The target is large ribosomal subunit protein uL22 from Chloroflexota.

Target sequence: MAIAKRKNIGISDYKLRLVIEQIKGKMVNDAIPLLTFMTSPASKEILKILNSAIANAENNDLRTRDNLKITRITADRATWIRRYRPKARGRAGAFDRPTSHLTIEVEEAENS

Starting minibinder sequence: SYEERKEDLIELAEEALYIVRKTKDRKLKLDLLATNLRLAEEVAAGGDEEIQRYVDEIREAYEEVAQ

In silico complex, binder last:
């Protein structure tokens, strides 16, 4: 089992979860092409963290990516990033946006 | 908010349909379409006609690929 985490990603947990639903439980080799074809910033962040988890598996366990699958992938709401600015109160809290913590675990798939 | 989540869902659905047109990988097509159909159906249950059109389009694409 190998894991990678990224904190305070400037993408909402909802947007990340939509992309996560596309790839959770997939073999790494099936997920990478999908994330690569997708153009959204969420897919790019997830791909970056997925590659980190793969590298951890390769370095720590001397495994190749050929038999890795995504066993856990979660996006959690992080603490709000607060920016200093003189803002009149209007609709749309433009300076308050959620950030997310992303966790990806990869594990060697069981032989059939 | 609903409007933000709706925009995100629509963007994802359009991207999925685009990818389906670009790839020959049948397994990828079915997986992508099935996931997006499920997500869109959950939202369409609220009666949003625009989302329902995406549900119909995704379902048609899924059935065509599954044939």
């Amino acid at each position: 089992m190998a894991i990678a985490k990224r904190k305070n990603i400037g993408i909402s947990d909802y947007k990340l979860r939509l992309v996560i639903e596309q790839i959770k439980g997939k073999m790494v080799n099936d997920a990478i092409p999908l994330l690569t074809f997708m153009t959204s910033p969420a897919s790019k962040e997830i791909l970056k963290i997925l590659n980190s988890a793969i590298a951890n598996a390769e370095n720590n366990d001397l495994r190749t990516r050929d038999n890795l699958k995504i066993t856990r992938i979660t996006a959690d709401r992080a603490t709000w990033i607060r920016r200093y600015r003189p803002k009149a109160r209007g609709r749309a809290g433009a300076f308050d946006r959620p950030t997310s913590h992303l966790t990806i675990e990869v594990e060697e798939a069981e032989n059939s | 908010s609903y409007e933000e989540r709706k925009e995100d869902l629509i963007e994802l659905a359009e991207e999925a349909l685009y990818i389906v047109r670009k790839t020959k990988d049948r397994k990828l097509k079915l997986d992508l379409l099935a996931t997006n159909l499920r997500l869109a159906e959950e939202v369409a249950a609220g009666g949003d006609e625009e989302i329902q059109r995406y549900v119909d389009e995704i379902r048609e694409a899924y059935e065509e690929v599954a044939q």

All structures and binding outcomes here are computational predictions, and none has been measured.

## Trial 1: L39H

For L39H, the model expects binding to fall. In the starting design, L39 on the binder's second helix rests against the target's L18 and E21. With histidine there, the binder cannot be placed reliably, so the new contacts are unknown. A more polar, rigid ring may be a poor partner for L18 and the hydrocarbon part of E21. The starting design stays.

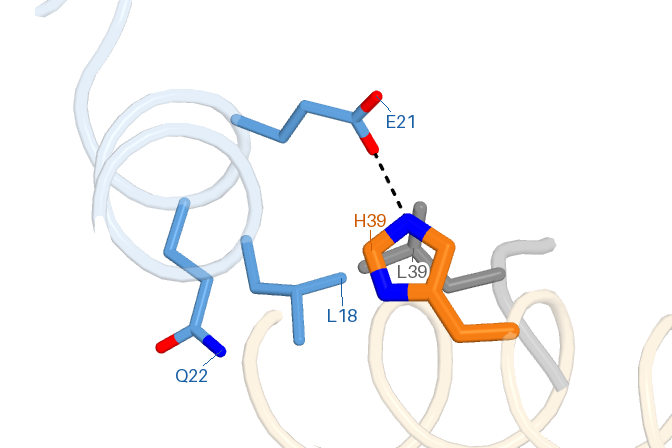
L39H beside target residues L18, E21 and Q22, with the old side chain in gray, the new one in orange and the target's residues in blue. These views use one predicted model apiece and draw its polar contacts as dashes; a bond that most other predictions lack is treated as absent in the text.

## Trial 2: D31S

For the D31S variant, predicted binding to the target is essentially unchanged. Binder D31, on helix 2, forms a salt bridge with target K26, and serine makes a hydrogen bond to the same lysine. A neutral polar partner appears to serve about as well as a charged one. The mutation is not carried forward.

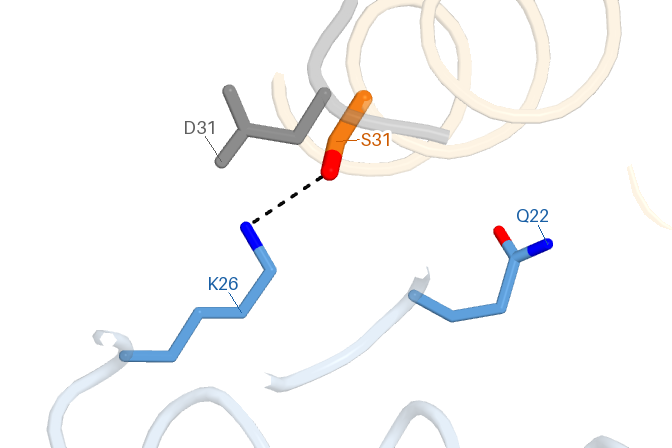
D31S with the target's Q22 and K26.

## Trial 3: L32K

Predicted binding after L32K is worse than that of the best design so far. L32 on binder helix 2 makes a hydrophobic contact with target L34, whereas the lysine variant yields no dependable arrangement of the complex. A likely cause is the cost of bringing a charge against a nonpolar surface. Leucine is retained.

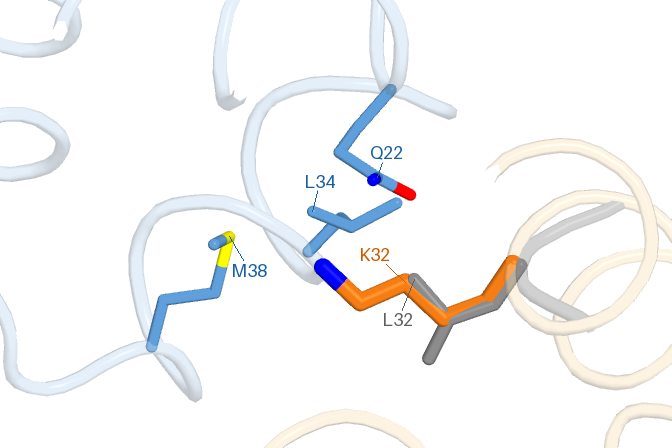
The L32K variant laid onto the earlier design's pose, with target Q22, L34 and M38.

## Trial 4: T35K

For T35K, the model expects binding to weaken. T35 on binder helix 2 sits against the target's E21 and Q22. Lysine could in principle pair with the glutamate, but the variant's placement is too uncertain to show any contact. The site may suit a compact side chain better than a long one. T35 stays.

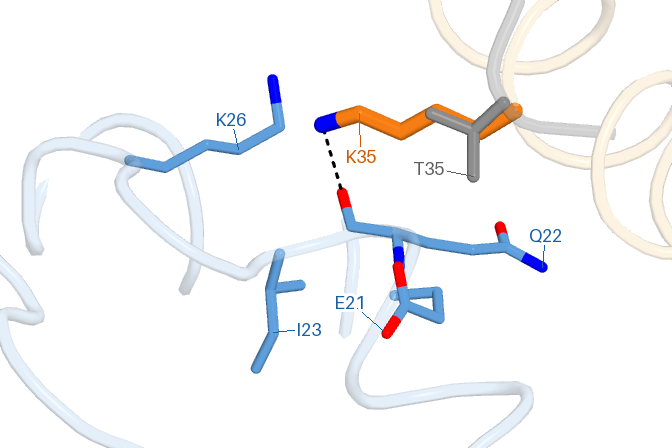
T35K among target residues E21, Q22, I23 and K26.

## Trial 5: L12V

For the L12V variant, predicted binding improves greatly. L12 on binder helix 1 touches target L18. Valine keeps that contact and adds target Q22, while binder E15 gains a hydrogen bond to the backbone of target S40. Since a smaller residue touches more of the target, leucine's particular shape may keep the helix from settling well. L12V joins the best design so far.

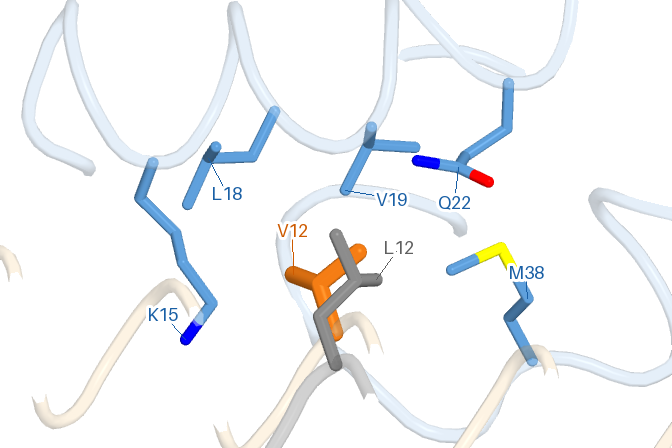
L12V with the target's K15, L18, V19, Q22 and M38.

## Trial 6: Y18R

Modelled binding after Y18R is better than that of the best design so far. Y18 on binder helix 1 has no consistent contact with the target, but arginine lies against target F37. Its flexible chain and flat, charged tip both suit an aromatic ring, which may explain the gain.

The improvement comes despite losses elsewhere: binder E15 gives up its bond to target S40, and binder L32 and T35 lose touch with target L34 and Q22, respectively. Y18R is kept.

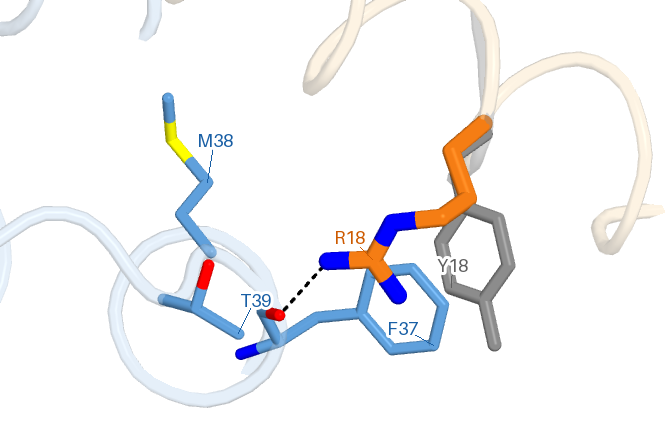
Y18R next to target F37, M38 and T39.

## Trial 7: V12M, A13L and K22E

For V12M, A13L and K22E together, the model expects binding to rise. All are on binder helix 1. Methionine keeps valine's contacts with target L18 and Q22 and extends to V19 and M38. Binder position 13 has no lasting target contact before or after, and position 22 touches target F37 with either charge. Binder L32 and T35 recover their contacts with target L34 and Q22, while binder I19 loses target L34 and binder L39 loses target L18.

A flexible methionine filling out the hydrophobic patch is a plausible explanation, but this trial cannot separate the mutations. All three are carried forward.

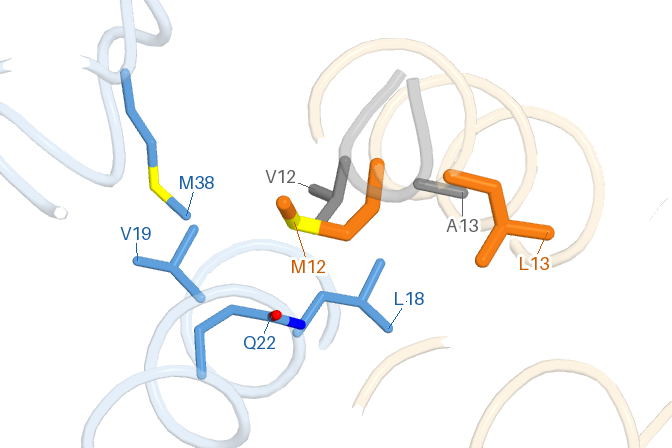
V12M and A13L with target residues L18, V19, Q22 and M38.

## Trial 8: L32F

For the L32F variant, binding to the target is predicted to deteriorate. Binder L32 touches target L34, and phenylalanine also reaches target Q22 and M38, so the wider contact does not account for the result. Taken with L32K, it suggests that the site prefers a nonpolar residue of moderate size and accommodates a rigid ring poorly. L32 stays.

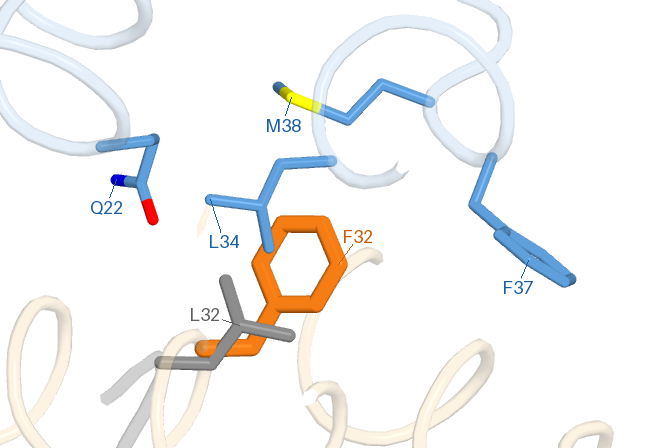
L32F with the target's Q22, L34, F37 and M38.

## Trial 9: E22N

Computed binding after E22N is on par with that of the best design so far. Binder E22 leans on target F37, which the shorter asparagine only grazes. Neither this contact nor the negative charge seems to contribute much. The design keeps E22.

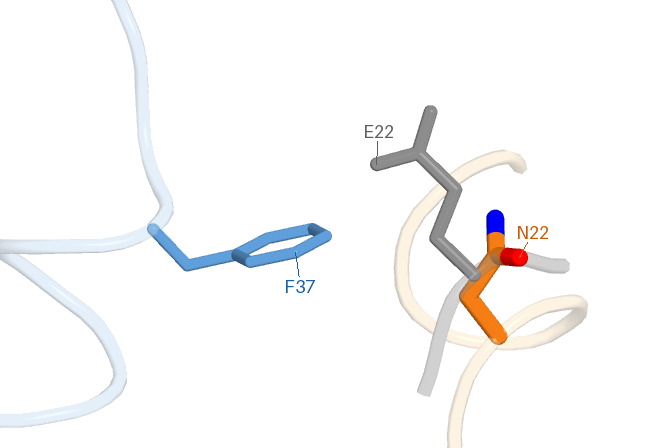
E22N beside target F37.

## Trial 10: E15K

For E15K, the model expects binding to hold. E15 on binder helix 1 lies against target M38 and hydrogen-bonds to the backbone of target T39. Lysine retains only the M38 contact. Elsewhere, binder D8 loses its salt bridge with target K15, binder R38 comes near the similarly charged target K24, and binder I19 regains target L34.

The added nonpolar contact may offset the polar losses, or those polar interactions may be worth little. E15 is retained.

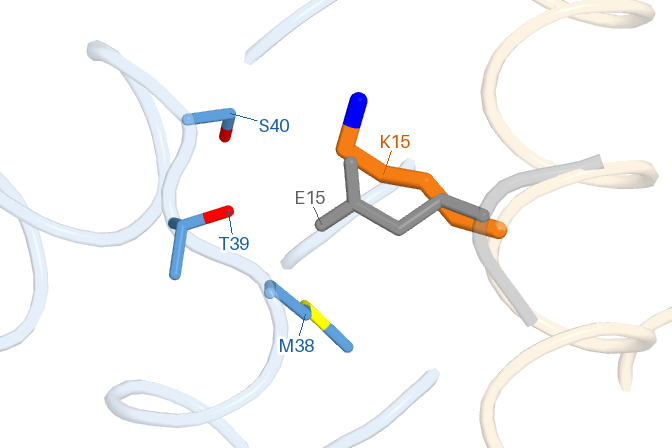
E15K with target residues M38, T39 and S40.

## Trial 11: T35Q

For the T35Q variant, predicted binding deteriorates sharply. Binder T35 fits against target E21 and Q22. Glutamine still touches Q22, but trades the close fit against E21 for a hydrogen bond to its backbone. Both lysine and glutamine fare worse here, which suggests that threonine's short, branched shape matters more than an extra polar bond. The mutation is dropped.

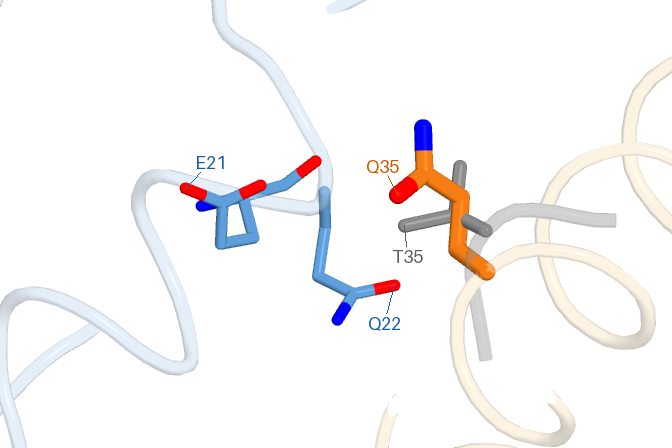
T35Q next to the target's E21 and Q22.

## Trial 12: I19L

Predicted binding after I19L is about level with that of the best design so far. I19 on binder helix 1 nestles against target F37 and M38. Leucine only brushes these residues and target L34, and binder M12 loses its contact with M38. The looser fit carries no clear penalty, which the contacts leave unexplained. I19 stays.

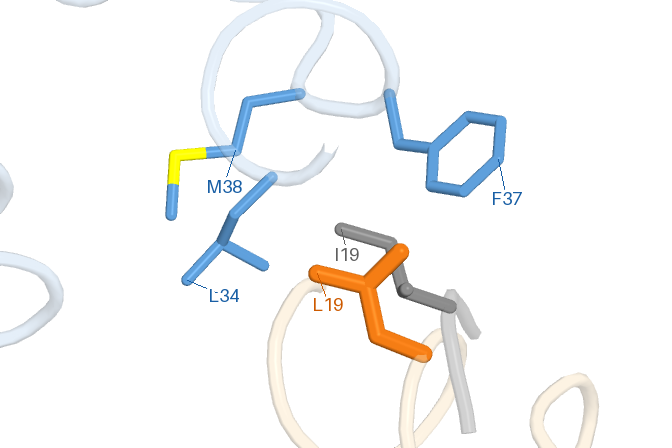
I19L with target L34, F37 and M38.

## Trial 13: R5K

For R5K, the model expects binding to stay about the same. R5, near the start of binder helix 1, lies against target Y14, and so does lysine. Binder R38 approaches the positive target K24 and binder M12 loses target M38, with no evident net cost. Either long, positively charged side chain seems to suit the tyrosine ring. The design keeps R5.

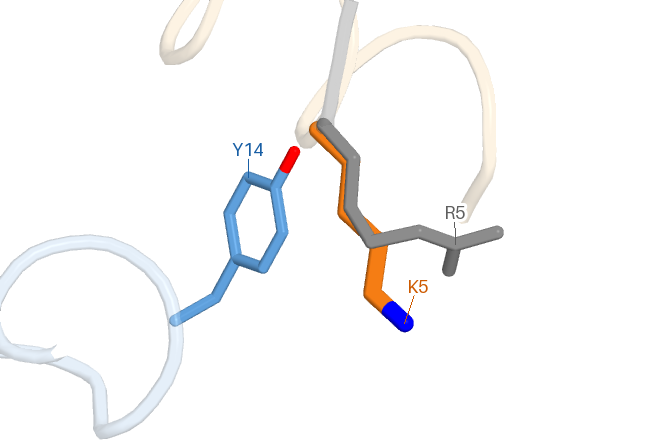
R5K beside the target's Y14.

## Trial 14: R5F

For the R5F variant, computed binding to the target drops steeply. Phenylalanine touches target Y14 as arginine does, but binder D8 loses its own contact with Y14, and binder M12 loses target M38. The M38 loss also occurs with R5K, so it is unlikely to be the main cause. The missing charge or flexibility at position 5, along with the change at D8, is a better candidate. R5 is retained.

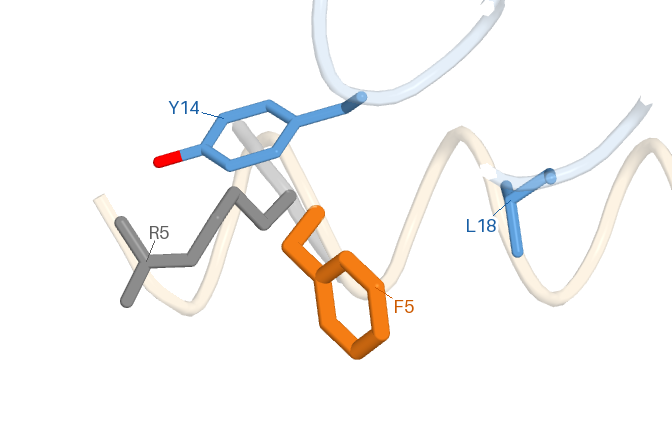
R5F with target residues Y14 and L18.

## Trial 15: E15D

Modelled binding after E15D is comparable to that of the best design so far. Aspartate preserves binder E15's contact with target M38 and its hydrogen bond to the backbone of target T39, and also bonds to the T39 side chain. Together with E15K, this suggests that adding or removing hydrogen bonds here has little net effect. E15 stays.

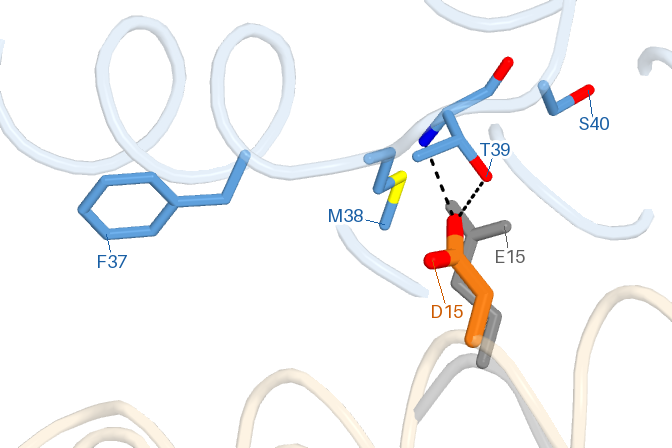
E15D with the target's F37, M38, T39 and S40.

## Trial 16: L28T

For L28T, the model expects binding to hold steady. L28 on binder helix 2 touches target L34, whereas the smaller threonine makes no persistent target contact. Binder I19 picks up a contact with L34, which may compensate, or leucine may contribute little in the first place. The mutation is not adopted.

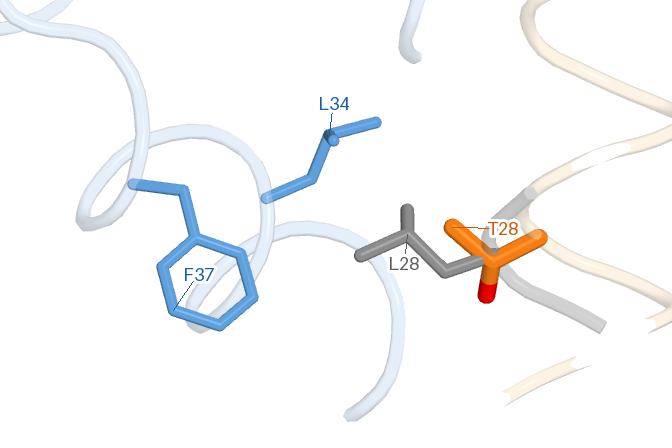
L28T near target L34 and F37.

## Trial 17: L28M

For the L28M variant, binding to the target is predicted to improve. Where binder L28 touches only target L34, methionine spreads across target P33, L34 and F37. Its longer, unbranched chain probably covers nonpolar surface that neither leucine nor threonine can reach. The gain comes even though binder K27 now sits close to another positive residue, target K26. L28M enters the best design so far.

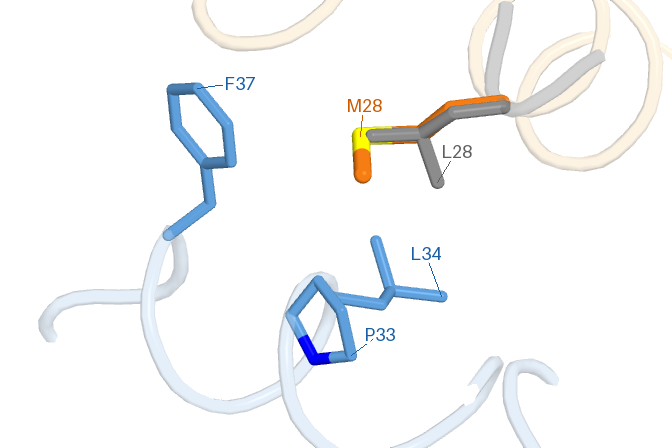
L28M with target residues P33, L34 and F37.

## Trial 18: R18Y

Predicted binding after R18Y is weaker than that of the best design so far. In that design, binder R18 donates a hydrogen bond to the backbone of target F37. Restoring the original tyrosine leaves the position without a stable target contact. This agrees with trial 6 and suggests that arginine helps by reaching F37, whether it lies against the residue or bonds to its backbone. R18 stays.

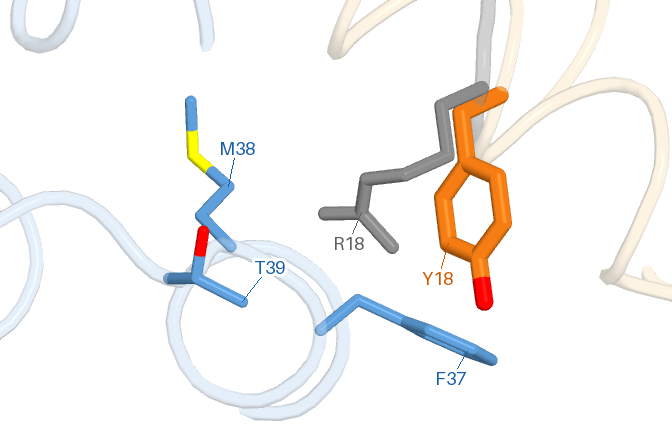
R18Y beside the target's F37, M38 and T39.

## Trial 19: R5F with M28 present

For R5F, now made in the design carrying M28, the model expects binding to fall. Binder R5 rests on target Y14, but phenylalanine leaves that ring and only skims target L18. Binder D8 again loses Y14, and a salt bridge gained between binder K27 and target D30 evidently does not make up the difference. Both R5F trials suggest that the arrangement around Y14 matters. The mutation is dropped.

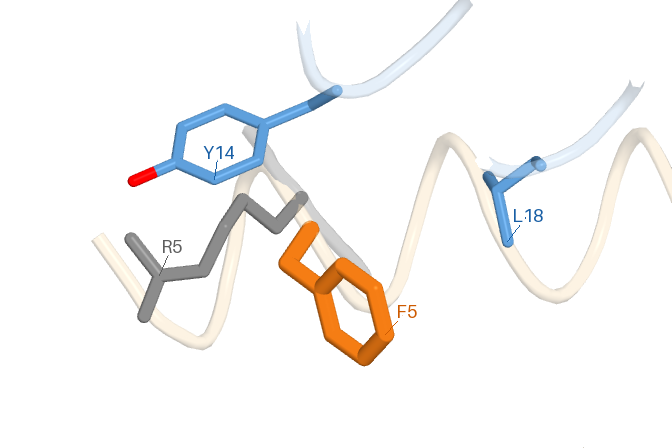
R5F near target Y14 and L18.

## The final design and what the target favors

The best design overall is the one from trial 17, with predicted binding far better than that of the starting design and a confidently modelled interface. It carries L12M (by way of valine), A13L, Y18R, K22E and L28M.

Final sequence: SYEERKEDLIEMLEEALRIVRETKDRKMKLDLLATNLRLAEEVAAGGDEEIQRYVDEIREAYEEVAQ

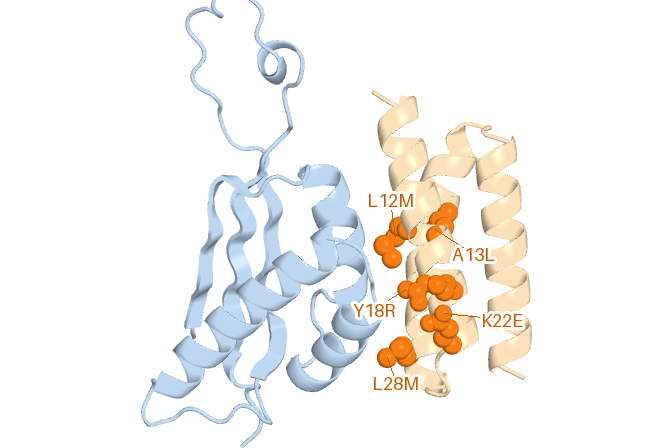
The whole final complex, with the target in pale blue, the binder in pale orange and the side chains that differ from the start as orange spheres.

The predictions favor a pair of helices that cover the target's nonpolar L18, P33, L34, F37 and M38 with well-fitted aliphatic side chains, at binder positions 12, 19, 28 and 32. Methionine is the best residue tried at 28, and leucine at 32. At 12, valine does much better than leucine, while methionine is supported only in combination with A13L and K22E. Position 19 accepts isoleucine or leucine.

Around this core, the predictions favor arginine at binder position 18 to reach target F37, arginine or lysine at 5 against target Y14, compact threonine at 35 against target E21 and Q22, and leucine at 39 beside E21. Binder D8, D31 and R38 form salt bridges with target K15, K26 and E21, respectively, and binder N36 hydrogen-bonds to target Q22. Some polar contacts look negotiable, since the single substitutions at binder positions 15, 22 and 31 make little difference.

The changes to avoid in the binder, according to the predictions, are phenylalanine at 5, tyrosine at 18, lysine or phenylalanine at 32, long polar side chains at 35, and histidine at 39. Extra bulk or another hydrogen bond is not enough by itself, and this target appears to reward side chains whose shape and reach match its surface.